# Editing a minibinder against mycothiol acetyltransferase

The target is mycothiol acetyltransferase from Actinomycetes.

Target sequence: MRAGIVVESSPVLDLGEVTALYRAVGWTAYADDVATLEAALAGSSRVVAARRDGRLVGLARVISDGATICYLQDVLVHPDAQRAGVGRALVLSALEPYAAVRQKVLLTDDEPGQRAFYESLGYRETRDHDAGSLRAFVRFDS

Starting binder, the first baseline: DKDVVAFIERKGGTVIITVGAIDREFSLSNPEDREVFEELVEDAREIAEKYGLTVDVDYENKTITLSPRDLR

Structure prediction before any mutation:
């Protein structure tokens, strides 16, 4: 049997399968606002996708200047493919060209396992960095 | 095998395929891993012949590179 998972940079994605993935992970607002989702993917510096048996089971995207900061966004793994290492493979592929970029940033919700997952990839919560001297500020405009 | 991963990178007409595994080493001394890698190499050679591409196979790094001919 060939590789069980294929992770591809610059994937050719059907919008139907992308919206289905966003809906399956519970990100329904994005799935229902297709124009915004298309714009987000097109505006990303890098998009990677994971497939199993030809089916889209994961996606990750990066926003970066290629030099100083790399923001990891929308790491999605279909519920049927969780615990098969797809998330880690997606992040490794998404970040591969940015190894020399020093500042790596993401935002994630407080779901079980998210902390351990990103810590296993070398991330730290800002409160744990440099004796808690780092602060993050966010604003969400409705 | 489910834990075998093919990483495909596309750069300027060149396709780079690196083969690995999740949570273990992908090793060509393992007969099952070698069979998967050799099948991917065979597929790459068929594609390269069809589209007039050059194939480079790096067994040490488990990487297959398909590139356009005459890259000047």

Every structure and binding outcome here is a prediction, with no experimental measurement behind it.

## The binder's loop and first strand

Is I22T an upgrade? Binder loop residue I22 rests against A84 and G85 in a target helix. It is predicted to be more of a sidegrade, so the baseline stays. The smaller threonine keeps only the G85 contact, while binder E39 gains a salt bridge to target R2, perhaps offsetting the loss.

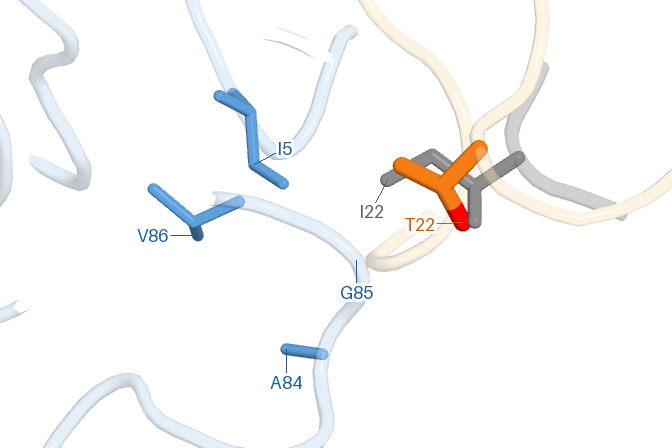
I22T beside target A84, G85 and V86, with the old side chain gray, the new one orange and target residues blue. Only one of the repeated predictions is pictured each time, with dashes for its possible hydrogen bonds; the description keeps to bonds found in a majority of the models.

Could A6S cost the binder some of its grip? A6, in its first strand, forms backbone hydrogen bonds with target I5 and V7. Yes, the predicted grip loosens drastically, and no reliable complex emerges. Serine could make the same backbone bonds, so its polar hydroxyl may be unwelcome here.

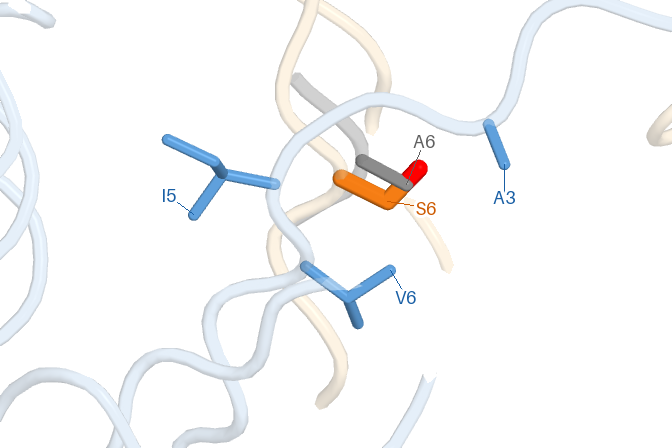
A6S near target A3, I5 and V6.

True or false: V4I+E9N+R10M changes binding very little. Binder V4 touches target A3 and pairs with the backbone of G4 and I5. Binder E9 hydrogen-bonds to target S9 and forms a salt bridge with R46, while binder R10 bridges to target E8. False; predicted binding collapses, leaving no trustworthy pose. Removing two salt bridges is a plausible cause, though the edits cannot be judged separately.

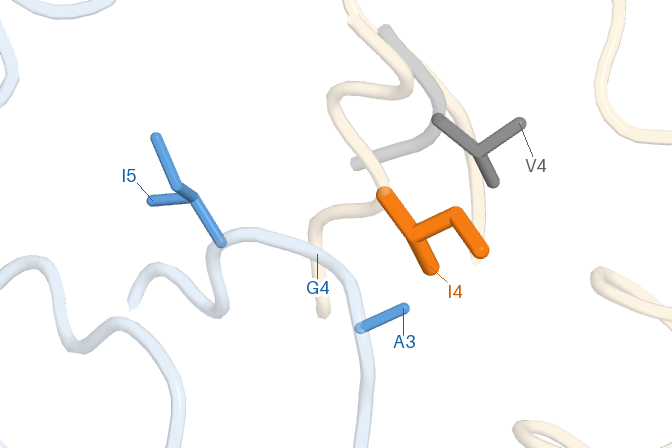
V4I near target A3, G4 and I5.

## The binder's helix, strand and loop

E39D: good idea or bad idea? E39, on the binder's helix, only grazes target M1 and R2. Neither, really, as predicted binding holds steady and the baseline is kept. The shorter aspartate has no lasting contact, and binder V36 loses touch with target R2, suggesting that these contacts matter little.

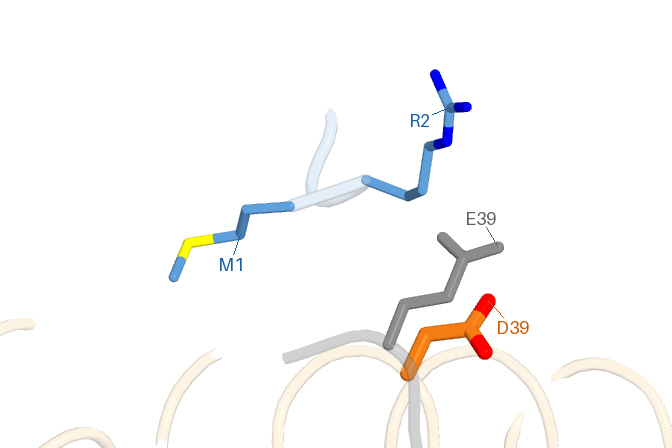
E39D near target M1 and R2.

Does the binder do better with E9R+I22R+E39D? Its E9 engages target S9 and R46, its I22 meets A84 and G85, and its E39 brushes M1 and R2. No, it is predicted to do far worse, with no convincing placement. Since E39D alone is harmless, suspicion falls on the arginines: one would face the positive target R46, and the other puts charge into a nonpolar contact.

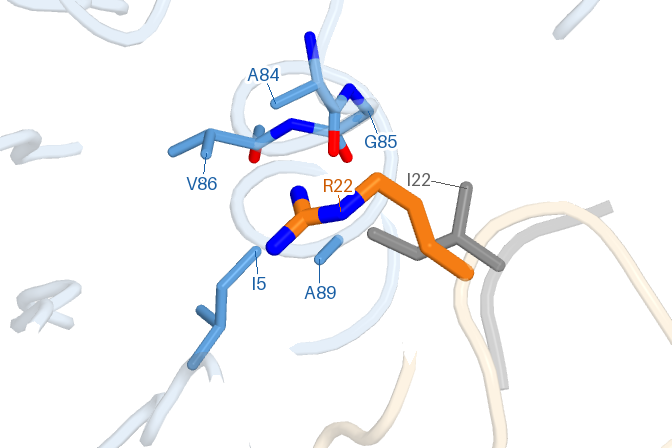
I22R laid onto the baseline's pose, near target I5, A84, G85, V86 and A89.

Is V4P an upgrade? Binder V4 lies against target A3 and shares backbone hydrogen bonds with G4 and I5. No, the prediction is a severe downgrade, without a dependable complex. Proline lacks a backbone NH and fits strands poorly, so it probably breaks the pairing.

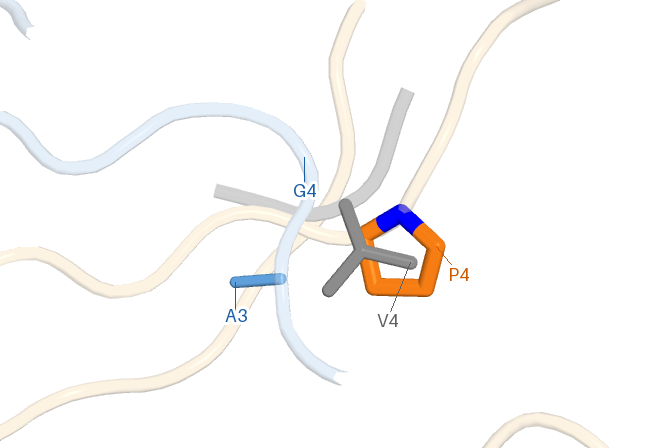
V4P laid onto the baseline's pose, near target A3 and G4.

Could I22L weaken the grip? Binder I22 sits against target A84 and G85. No, the predicted grip tightens, and this candidate becomes the baseline. Leucine contacts target G85 and V86, binder D23 gains a hydrogen bond to the G85 backbone, and binder V5 reaches target V7. Branching farther from the backbone may let leucine seat the loop more snugly.

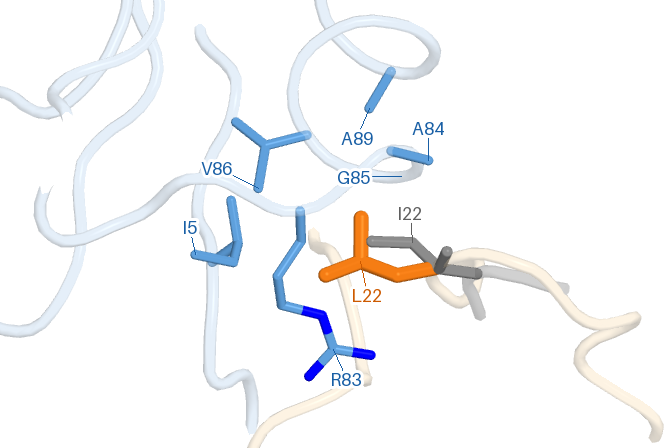
I22L among target I5, R83, A84, G85, V86 and A89.

True or false: F7N+L40F+D43Y leaves binding much as it is. Binder F7 covers target V7, A89 and S93, while binder L40 leans on target R2 and D43 forms a salt bridge with it. False; predicted binding deteriorates. N7 only skims target V7 and S93, F40 meets M1 and A3, and Y43 meets M1. These new contacts apparently cannot make up for the lost ring and salt bridge, though no single edit can be blamed.

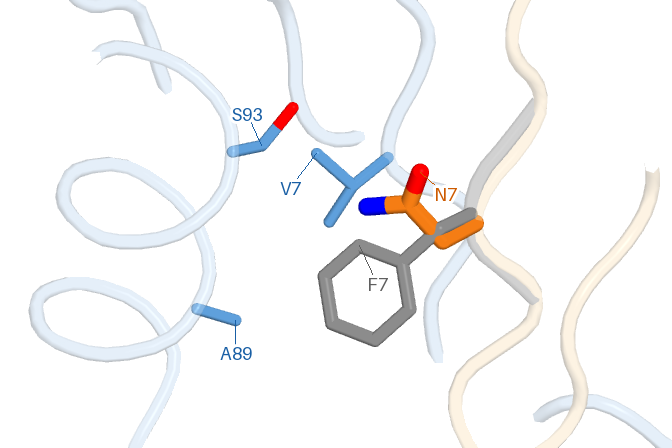
F7N near target V7, A89 and S93.

Is E9Y+V36L+L40A a good idea or a bad one? Binder E9 bonds to target S9 and R46, and binder V36 and L40 both touch target R2. A very bad one by prediction, with no credible pose remaining. Losing the charge pair with target R46 may matter, but so may reshaping the helix face.

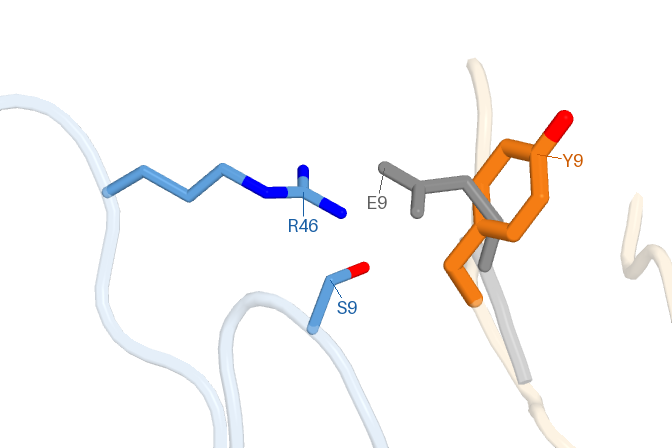
E9Y laid onto the baseline's pose, near target S9 and R46.

## Around the target's N-terminus and helix

Does the binder hold on better with K2P? Its loop residue K2 has only glancing contact with target G4 and I5. No, predicted binding is about the same, and the baseline stands. Proline brushes those residues and target R83, which gains a salt bridge to binder D3. Position 2 lies outside the paired strand, which likely explains the tolerance.

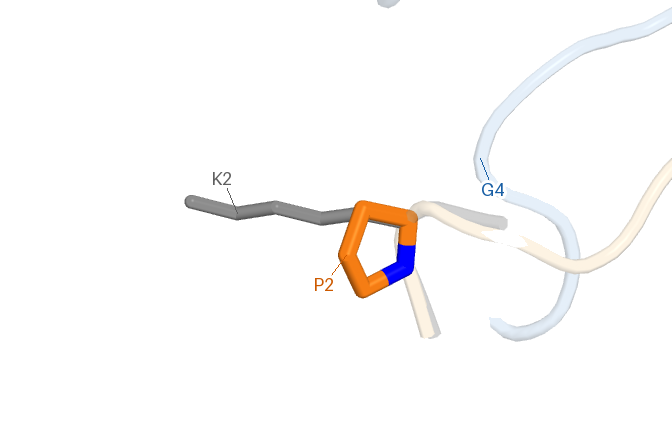
K2P near target G4.

Is L40N an upgrade? L40, on the binder's helix, presses against target R2. No, it is a steep predicted downgrade, and the binder finds no reliable position. In this helix, a small polar residue may fail to replace leucine's packing.

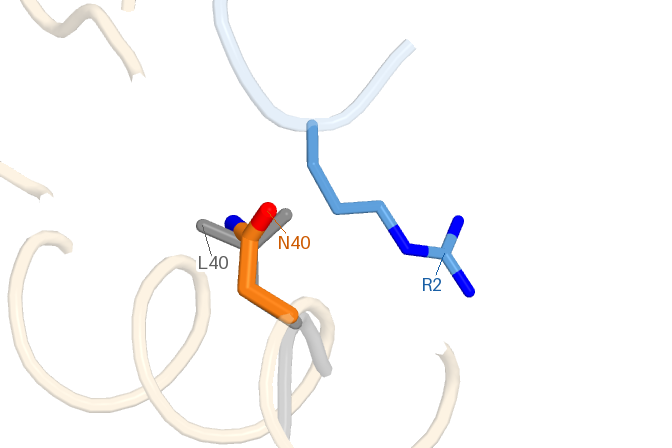
L40N laid onto the baseline's pose, near target R2.

Could L22G cost some grip? Binder L22 nestles against target G85 and V86. Yes, the predicted grip loosens. Glycine makes only faint contact with target A84, G85 and R88, although binder V5 picks up target A89. Removing the side chain probably leaves a gap and a floppier loop.

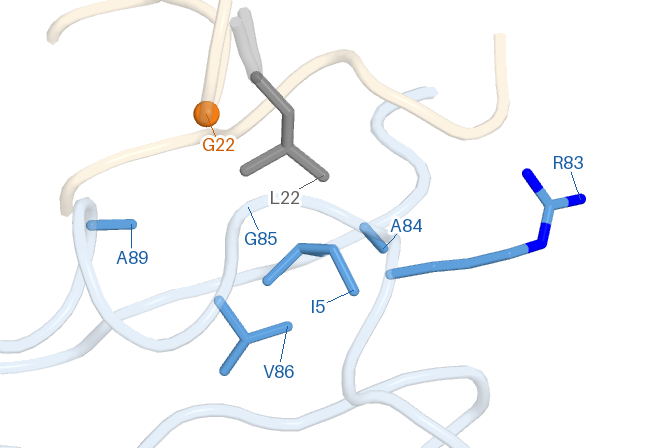
L22G among target I5, R83, A84, G85, V86 and A89.

True or false: A6S+I8V+D23K makes little difference. Binder A6 pairs with target I5 and V7. Binder I8 touches target V6 and E8 and hydrogen-bonds through its backbone to V7 and S9, while binder D23 bonds to the target's G85 backbone. False; predicted binding falls sharply, with no believable complex. A6S does similar damage alone and could account for this, leaving the other edits untested.

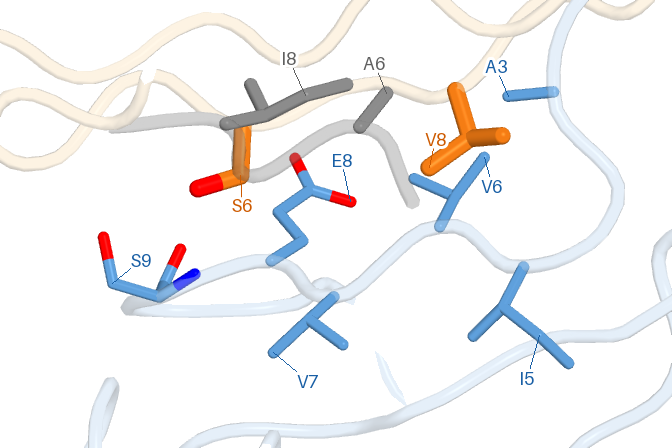
I8V and A6S laid onto the baseline's pose, along target I5, V6, V7, E8 and S9.

A6L: good idea or bad idea? Binder A6 links to the backbone of target I5 and V7. Neither; predicted affinity holds steady, so the baseline is unchanged. Leucine keeps those bonds and adds contact with target A3 and V6, while binder V5 loses target V7. Taken with A6S, this suggests the position tolerates bulk better than polarity.

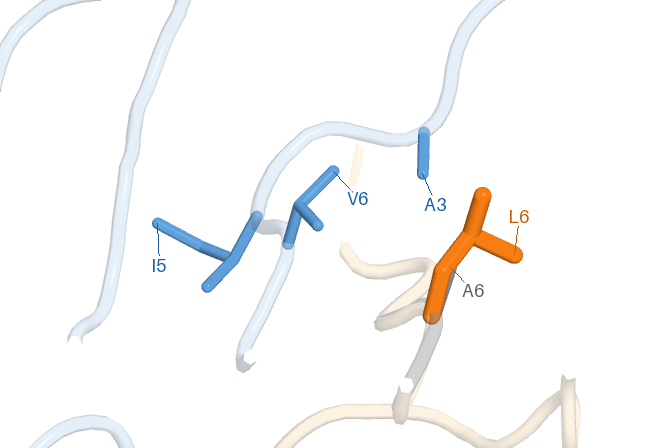
A6L near target A3, I5 and V6.

Is binding better with E39A+L40N+E42A? On the binder's helix, E39 grazes target R2, L40 rests on it, and E42 has no consistent target contact. Yes, it is predicted to be better, and this candidate becomes the baseline. A39 lies against target R2, and N40 contacts M1 and R2 and hydrogen-bonds to the R2 backbone. Binder A6 and I17 also gain target M1, while A42 stays clear of the target.

Because L40N alone does so poorly, one or both alanines must change its effect. Perhaps trimming the glutamates lets the target's N-terminus settle within asparagine's reach.

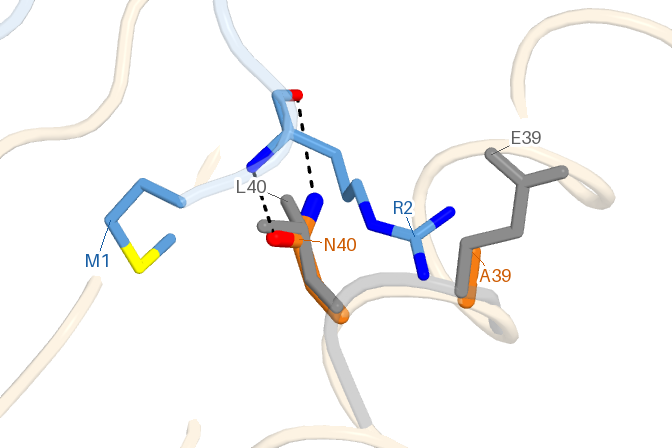
L40N and E39A near target M1 and R2.

Is F7L+L22Q+D43A an upgrade? Binder F7 spans target V7, A89 and S93, binder L22 meets G85 and V86, and binder D43 forms a salt bridge with R2. No, it is a major predicted downgrade, with no dependable pose. Shrinking one nonpolar contact, making another polar and removing a charge pair could each contribute.

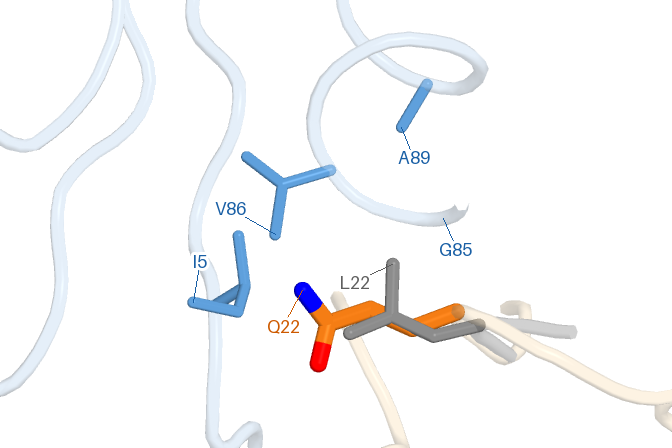
L22Q laid onto the baseline's pose, near target I5, G85, V86 and A89.

## The whole interface

The best design carries I22L+E39A+L40N+E42A. It is predicted to bind far better than the start, and its modelled interface is confident.

Its sequence: DKDVVAFIERKGGTVIITVGALDREFSLSNPEDREVFEANVADAREIAEKYGLTVDVDYENKTITLSPRDLR

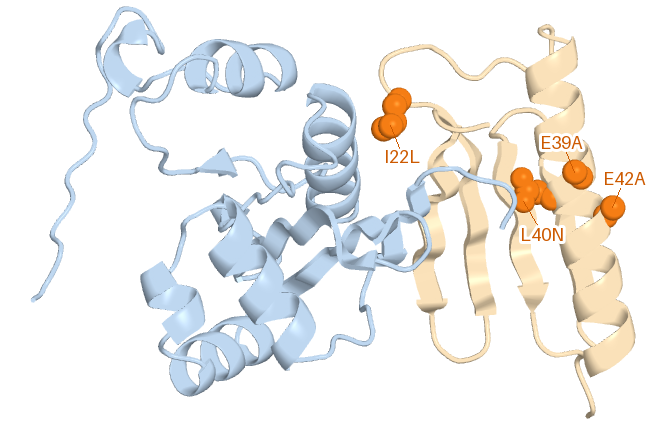
The final complex, with the target pale blue, the binder pale orange and side chains that differ from the start as orange spheres.

The predictions favor a binder strand whose positions 4, 6 and 8 pair with the backbone of target G4 through S9. Avoid proline at binder position 4, and keep position 6 nonpolar: alanine or leucine rather than serine.

Against the target's helix, they favor leucine at binder position 22 over isoleucine, threonine or glycine, with binder D23 bonding to target G85 and R83. They also favor keeping binder F7 over target V7, A89 and S93, along with the salt bridges from binder E9, R10 and D43 to target R46, E8 and R2, respectively. The case for F7, D23 and these bridges is less direct, since they are only ever changed alongside other edits.

At target M1 and R2, the predictions favor binder N40 together with A39 and A42. Avoid introducing that asparagine on its own.